The target is Haze protective factor 1, or possibly one domain of it.

Target sequence: MGVSTDRVSGTVEIDRSIFGIDESRRPGEPERPFWTDLPVDAGPVQVSHGTVLVRSEAQAHDVEVTLEMGAELSKPMGAEFELLGEWPYHSGSGDLVVCTIDGPEFSFAVPADSRFVLRVFRSGGASAAARFDELMGHQYPITGLEAYHFLFVPRA

Starting nanobody, numbered sequentially along the chain: DVQLVESGGGLVQPGGSLRLSCAASGRGFSSRAMGWFRQAPGKAREFVVAIGRKRRTLDAVSLEGRFTISRDNAKNTVYLQINSLRPEDTAVYYCASSSLGDGAISTNESGMAYWGQGTLVTVSS

In silico complex, binder last:
């Protein structure tokens, strides 16, 4: 049995309110930031093929991120999490990369050429902007405002 | 080239704690992602925890937060603090490093460019 990491969790320092998920570039492909062709102002999450754009409610902070592949969450979701939506998601390479405006932060492996329904959950969104305003200039790093959970549910 | 040397392994009792170290040589330590993997007898090597160039971390959720990575860029050293040790944590623990200038964390061993020789941790009463 090879490496079987179906769930990872960590923090990501974001700026400009955005982060995302993209696929690693193929050799010879030009670099395109994950936000290039997705409408930042159209809601908290935008998904196109293998790219996910997330707009946080706070400009700059450490965001908790969990990525998980499976039919259901491996642990119960806290009551403070809300489902932001579901999208078809297709990965060609299977090498998913969480990115910020500073570039790639970490990777998460799924099978190559795989299809999912991507479900995205968030905690803290309703209060994040106000709490950020209270903490900005008084605390660094700013933490505990939002957490995101990305669930990749396999499809045929 | 980077050389990685782990230390701090040994025999510990269940419920105990252990701190592993990984000394790195070579250029660009502060710009590299560093990680710990482990291989239990008869099993494939698995991801434990990693730290990126910005000191943010990613850990395998199945380990329930018992494994904490940190880095000291001045000493070119990465640490692994293991708490609440269980017999199933018995394994050879490997330090791994990304390529120069690649500060992103990989949970896949094929995404790590350099590996240490490993240090054995045995958890037994």
């Amino acid at each position: 049995m090879g490496v079987s990491t179906d769930r990872v969790s960590g923090t990501v320092e974001i700026d400009r309110s955005i982060f995302g998920i993209d696929e690693s570039r193929r050799p010879g492909e030009p670099e395109r930031p994950f936000w290039t062709d997705l409408p930042v102002d159209a809601g908290p999450v935008q998904v196109s093929h293998g790219t996910v754009l997330v707009r946080s409610e706070a400009q700059a902070h450490d965001v908790e991120v969990t990525l998980e592949m499976g039919a259901e969450l491996s642990k119960p979701m806290g009551a403070e999490f809300e489902l932001l939506g579901e999208w078809p998601y297709h990965s060609g390479s299977g090498d998913l990369v969480v990115c910020t405006i500073d570039g790639p932060e970490f990777s998460f492996a799924v099978p190559a050429d795989s299809r999912f329904v991507l479900r995205v959950f968030r905690s803290g969104g309703a209060s994040a902007a106000a709490r950020f305003d209270e903490l900005m200039g008084h605390q660094y790093p700013i933490t505990g405002l939002e957490a995101y959970h990305f669930l990749f549910v396999p499809r045929a | 080239d980077v050389q990685l040397v782990e230390s701090g392994g040994g025999l510990v009792q269940p419920g105990g704690s252990l701190r592993l170290s990984c000394a790195a040589s070579g250029r660009g330590f502060s710009s590299r992602a560093m990680g710990w993997f482990r291989q239990a007898p008869g099993k494939a090597r698995e991801f434990v925890v990693a730290i990126g160039r910005k000191r943010r971390t990613l850990d395998a959720v199945s380990l329930e937060g018992r494994f904490t990575i940190s880095r000291d860029n001045a000493k070119n050293t990465v640490y692994l603090q293991i708490n609440s040790l269980r017999p199933e944590d018995t394994a050879v623990y490997y330090c791994a490093s990304s390529s120069l200038g690649d500060g992103a964390i990989s949970t896949n061993e094929s995404g790590m460019a350099y590996w240490g020789q490993g240090t054995l941790v045995t958890v037994s009463s």

Every structure described here, and every gain, loss or lack of change in binding, is a computed prediction rather than a measurement.

## Mutant 1

The substitution is Ile105Val, in the binder's CDR3. Ile105 packs against target Phe106 and forms backbone hydrogen bonds with target Glu105 and Ser107. The modelled interaction gets weaker. No reliable pose emerges, but valine may be too short to cover the aromatic ring. The starting design remains the incumbent, the best design so far.

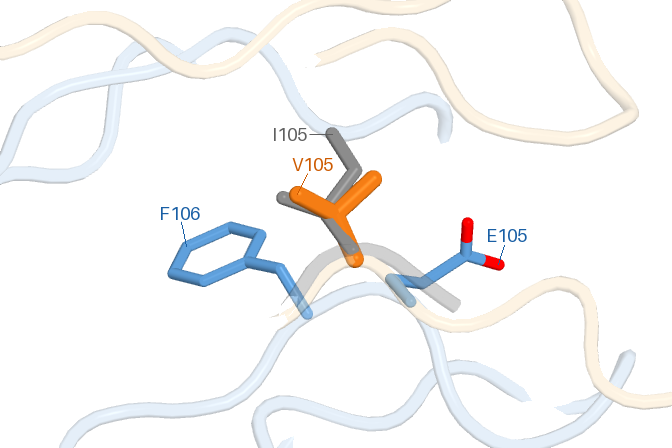
Ile105Val beside target Glu105 and Phe106, with the old side chain gray, the new one orange and the target's residues blue. Each close-up shows one of several predicted models, with close polar atoms joined by dashes; only those that persist from model to model count as bonds in the text.

## Mutant 2

Asp59Glu in CDR2 is paired with Ser106Leu in CDR3. Asp59 bonds backbone to backbone with target Ser9, while Ser106 grazes target Ser107. The pair weakens the modelled interaction. The binder's placement becomes uncertain, and either larger side chain could be responsible.

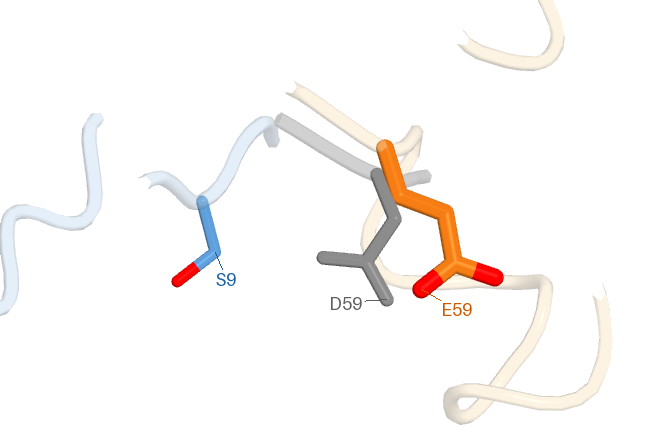
Asp59Glu beside target Ser9.

## Mutant 3

Asp59Asn removes a charge from the residue facing target Ser9, and Ile105Val again shortens the one against target Phe106. The modelled interaction is weaker, with no dependable pose. Since Val105 is unfavorable alone, this says little about Asn59.

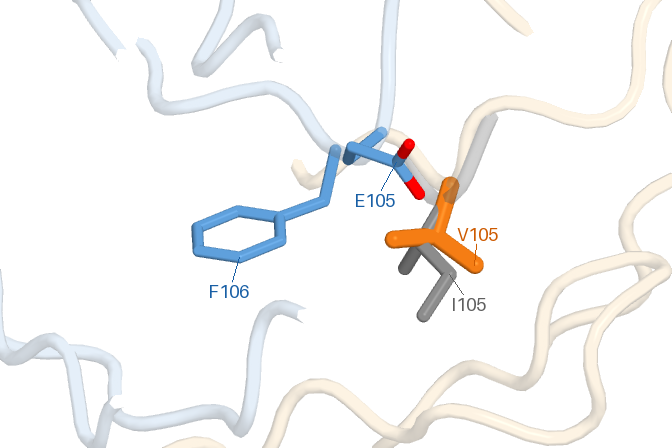
Ile105Val near target Glu105 and Phe106.

## Mutant 4

Ala104Pro and Ile105Lys alter neighbors in CDR3. Ala104 rests on target Pro104 and Glu105, and Ile105 on target Phe106. A weaker modelled interaction results, and the pose is unresolved. Proline may constrain the loop, or lysine's charge may suit a nonpolar contact poorly.

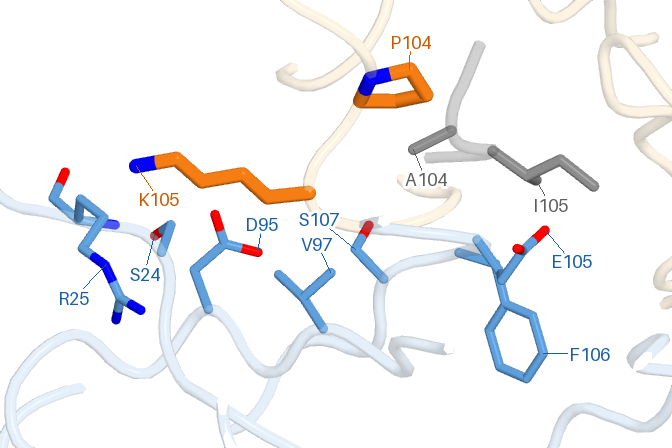
Ile105Lys and Ala104Pro laid onto the incumbent's pose, near target Glu105, Phe106 and Ser107.

## Mutant 5

Lys54Thr and Arg56His replace basic residues in CDR2. Lys54 forms salt bridges with target Asp102 and Glu105; Arg56 does so with target Glu13 and Asp62, and packs on Thr11 and Glu13. The modelled interaction weakens. No convincing pose is found, plausibly because shorter, largely uncharged side chains cannot engage this acidic surface.

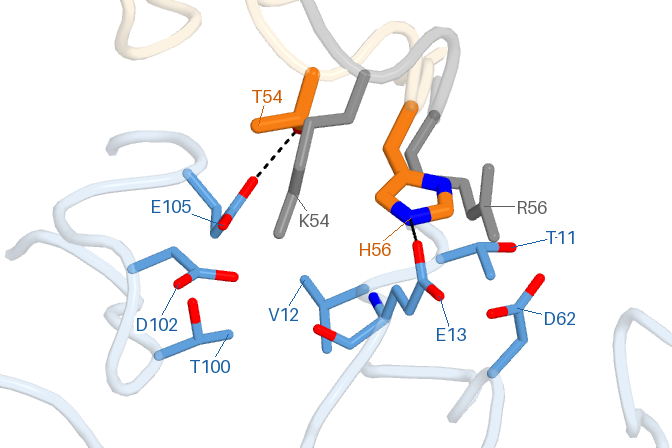
Arg56His and Lys54Thr among target Thr11, Glu13, Asp62, Asp102 and Glu105.

## Mutant 6

Gly52Asn in CDR2 and Gly111Gln in CDR3 add polar side chains where neither glycine holds a steady target contact. The modelled interaction gets much stronger, and this mutant becomes the incumbent.

Gln111 hydrogen-bonds to target Asp95, Asn52 brushes target Glu105, and the binder's Lys54 gains a salt bridge with target Glu13. Amides can donate hydrogen bonds to an acidic surface without adding negative charge, and replacing glycine may also steady the loops. The contributions of the two substitutions cannot be separated.

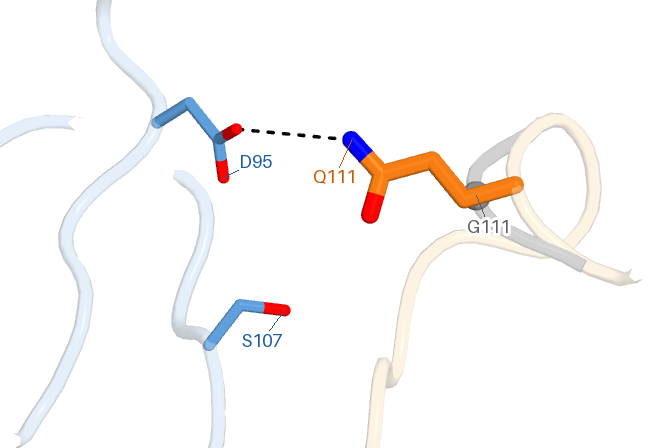
Gly111Gln beside target Asp95 and Ser107.

## Mutant 7

Lys54His is combined with Ala104Leu. Lys54 now bridges to target Glu13 and Glu105, and Ala104 lies against target Pro104 and Glu105. Relative to the new incumbent, the modelled interaction is weaker.

Leu104 reaches additionally to target Val97 and Phe106, but His54 makes no steady contact. The binder's Arg56 and Thr57 lose their contacts with target Thr11, and Ile105 loses its backbone bond to target Glu105. The extra packing apparently cannot repay these losses.

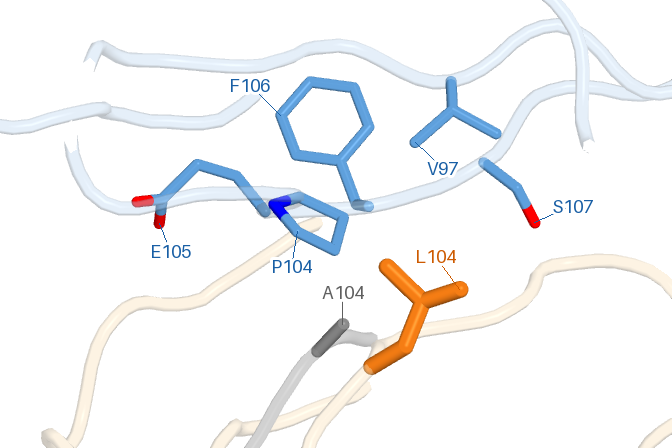
Ala104Leu among target Val97, Pro104, Glu105 and Phe106.

## Mutant 8

Lys54Glu reverses the charge facing target Glu13 and Glu105. Leu58Gln puts an amide where CDR2 packs on target Val8, Ser9 and Phe106. Together they make the modelled interaction much weaker, leaving no trustworthy pose. Charge repulsion and lost hydrophobic packing are both plausible causes.

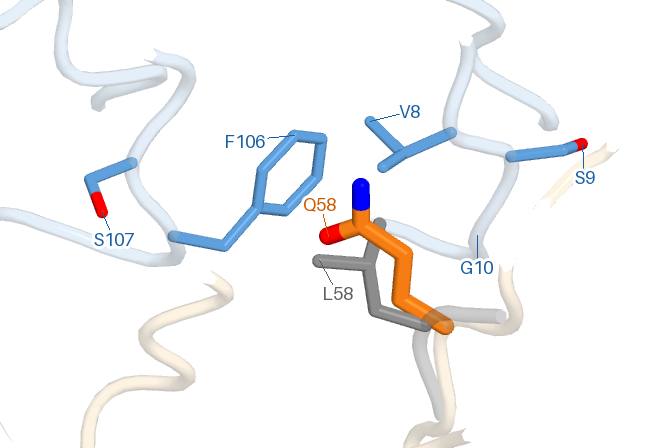
Leu58Gln laid onto the incumbent's pose, near target Val8, Ser9 and Phe106.

## Mutant 9

Thr107Asp changes a CDR3 residue that only skims target Val8, Ser107, Phe108 and Ala109. The modelled interaction weakens sharply, and the binder cannot be placed with confidence. Such light contacts hardly explain the loss, though a carboxylate may be costly to desolvate beside these mostly nonpolar residues.

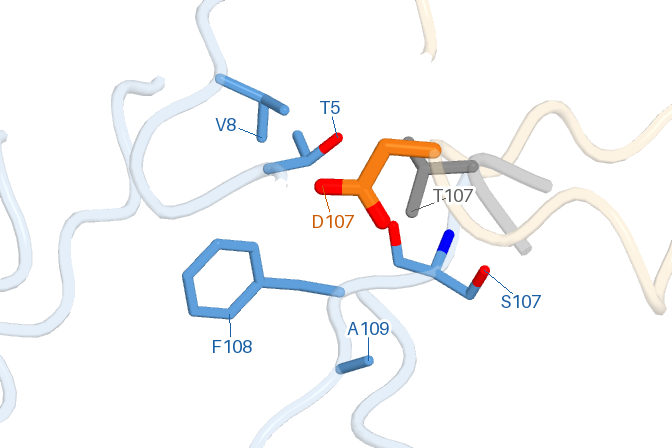
Thr107Asp laid onto the incumbent's pose, near target Val8, Ser107, Phe108 and Ala109.

## Mutant 10

Ile105Leu moves the branch point of the side chain against target Phe106. Ser106Thr adds a methyl group to a serine that now hydrogen-bonds to target Ser107. The modelled interaction becomes far weaker, with no settled pose. Both changes are conservative, so this stretch of CDR3 may be sensitive to shape, although neither can be singled out.

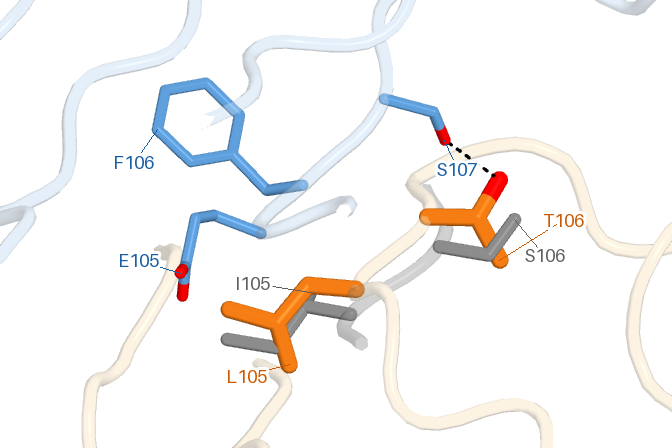
Ile105Leu and Ser106Thr beside target Glu105, Phe106 and Ser107.

## Mutant 11

Thr57Ile alters a CDR2 residue whose backbone bonds to that of target Thr11. The result is a weaker modelled interaction. Ile57 keeps the backbone bond, but the binder's Lys54 loses its salt bridge to target Glu13. The effect may therefore be indirect, through the shape of the loop.

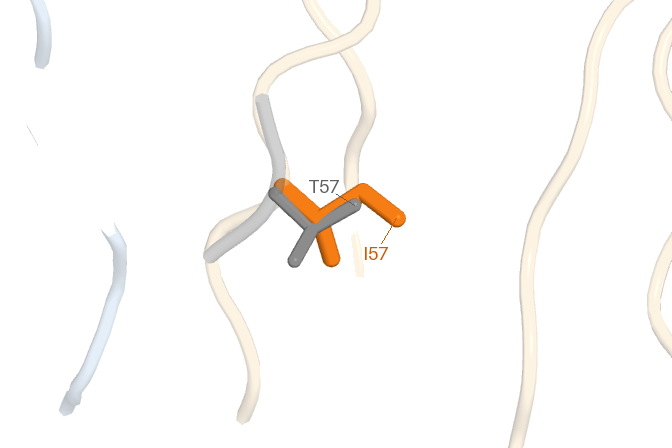
Thr57Ile, with no target residue close enough to be drawn.

## Mutant 12

Leu58Ser trims the side chain lying on target Val8, Ser9 and Phe106, while Thr107Ile enlarges one lightly touching target Val8 and the stretch from Ser107 to Ala109. The modelled interaction gets much weaker, and the pose is uncertain. Serine probably leaves the hydrophobic patch uncovered, but Ile107 may share the blame.

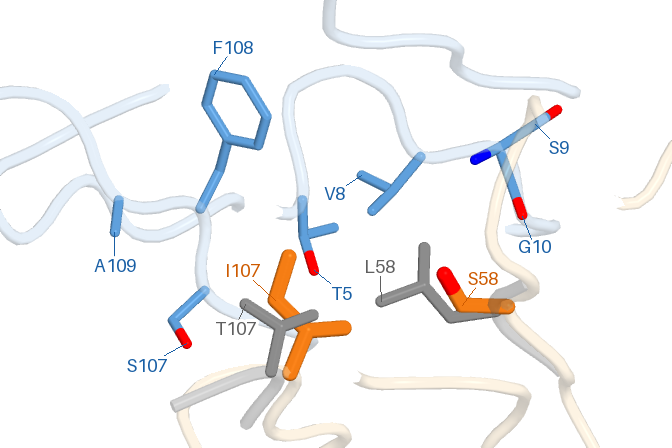
Leu58Ser and Thr107Ile laid onto the incumbent's pose, near target Val8, Ser9, Ser107 and Phe108.

## Mutant 13

Ile105Met places an unbranched side chain where isoleucine packs on target Phe106 and pairs its backbone with target Glu105 and Ser107. This strengthens the modelled interaction, and the mutant takes over as incumbent.

Met105 keeps the same contacts, and the binder's Leu58 stops packing on target Ser9, so the contacts do not explain the gain. Long, flexible and uncharged, methionine may fit the ring better than valine, leucine or lysine can.

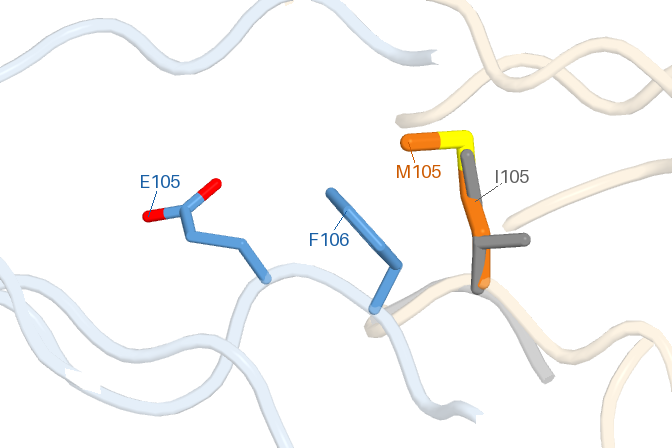
Ile105Met beside target Glu105 and Phe106.

## Mutant 14

Gly101Glu and Asp102Asn are adjacent in CDR3. Gly101 has no steady target contact, and the binder's Asp102 packs on target Pro104. The modelled interaction gets stronger, so both substitutions pass into the incumbent.

Glu101 forms a salt bridge with target Arg25, and Asn102 hydrogen-bonds to the backbone of target Asp102 and Pro104. Both pack on that proline, and the binder's Gln111 renews its bond to target Asp95. In effect, a negative charge moves toward an arginine and leaves behind an amide able to donate to backbone carbonyls. Either change, or both, may account for the gain.

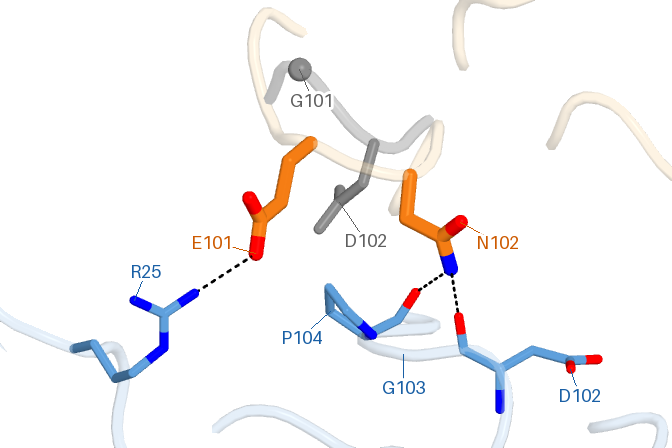
Asp102Asn and Gly101Glu beside target Arg25, Asp102, Gly103 and Pro104.

## Mutant 15

Leu58Lys introduces a charge where leucine packs on target Val8 and Phe106. It comes with Leu100Met, at a CDR3 position just touching target Ser107. A much weaker modelled interaction follows, without a reliable pose. Every polar replacement of Leu58 has fared badly, suggesting a need for hydrophobic packing, though each came with a second substitution.

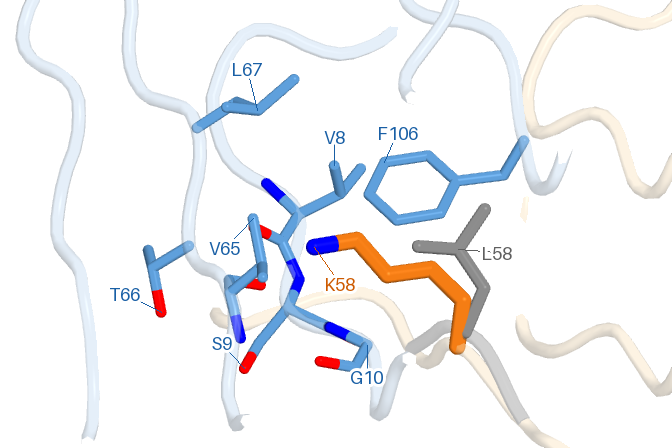
Leu58Lys laid onto the incumbent's pose, near target Val8, Ser9 and Phe106.

## Mutant 16

Arg32Tyr changes a CDR1 residue with no steady target contact, and Ala104Pro changes the one resting on target Pro104 and Glu105. The modelled interaction gets weaker.

Tyr32 likewise makes no steady contact, while the new proline adds packing on target Phe106. However, the binder's Arg56 loses its packing on target Thr11, Glu101 its packing on target Pro104, and Asn102 its bond to target Asp102. The rigid proline may displace the preceding loop, though a role for Tyr32 is not excluded.

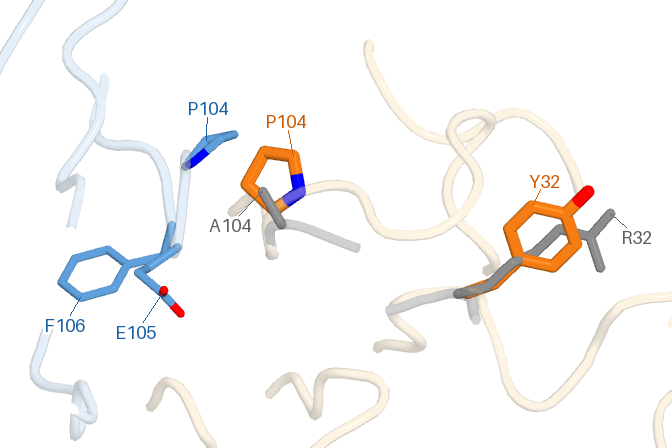
Ala104Pro and Arg32Tyr, with target Pro104, Glu105 and Phe106.

## Mutant 17

Ala104Pro, facing target Pro104 and Glu105, is now paired with Thr107Asp. In this incumbent, Thr107 grazes target Ser4, Thr5, Val8 and Ser107. The modelled interaction is far weaker.

The proline again reaches target Phe106, and Asp107 packs on target Val8. The binder's Glu101 slips off target Pro104, and Asn102 loses its hydrogen bonds to the target backbone. These losses resemble those of mutant 16, pointing to the proline, while mutant 9 suggests that the aspartate adds its own penalty.

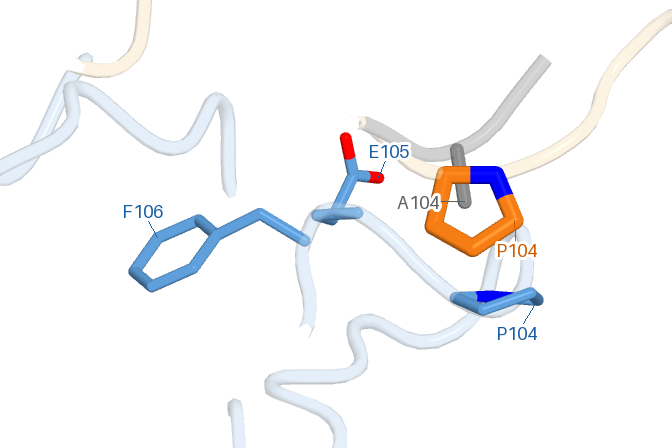
Ala104Pro beside target Pro104, Glu105 and Phe106.

## What the target asks of a binder

The best design is mutant 14, which carries Gly52Asn, Gly101Glu, Asp102Asn, Ile105Met and Gly111Gln. Its modelled interaction is much stronger than that of the starting design, and its interface is confidently predicted.

Final sequence: DVQLVESGGGLVQPGGSLRLSCAASGRGFSSRAMGWFRQAPGKAREFVVAINRKRRTLDAVSLEGRFTISRDNAKNTVYLQINSLRPEDTAVYYCASSSLENGAMSTNESQMAYWGQGTLVTVSS

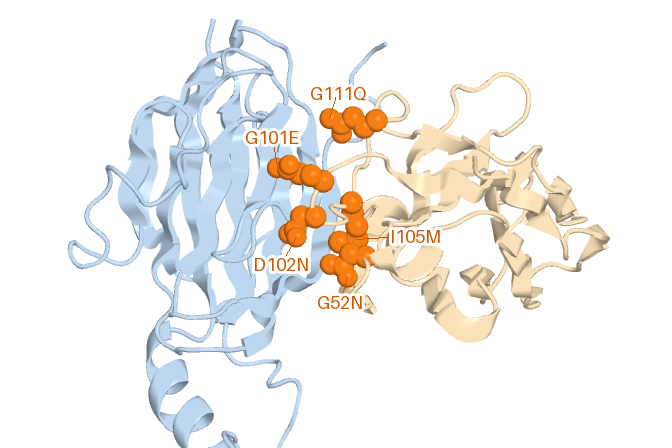
The final complex, with the target pale blue, the binder pale orange and the side chains that differ from the start as orange spheres.

The predictions favor a binder that pairs with the backbone of two target strands. Binder Thr57, Asp59 and framework Val61 bond to target Thr11, Ser9 and Arg7, respectively, and binder Met105 bonds to target Glu105 and Ser107. Hydrophobic side chains cover the patch between them: Leu58 on target Val8 and Phe106, and Met105 on Phe106.

Around this core, the models favor matched charges and hydrogen-bond donors. Binder Lys54 meets target Asp102, Arg56 meets target Glu13 and Asp62, and Glu101 meets target Arg25. Binder Asn102 engages the backbone around target Pro104, Ser106 bonds to target Ser107, and Gln111 bonds to target Asp95 and Ser107. Asn52 is retained, although its own contribution is unknown.

On the binder, the predictions argue directly against Val105, Ile57 and Asp107. Less directly, because the substitutions came in pairs, they discourage removing the positive charges at 54 and 56, making 58 polar, and replacing the small residues at 104 and 106. Added packing at 104 is not favored when the neighboring hydrogen bonds are lost with it.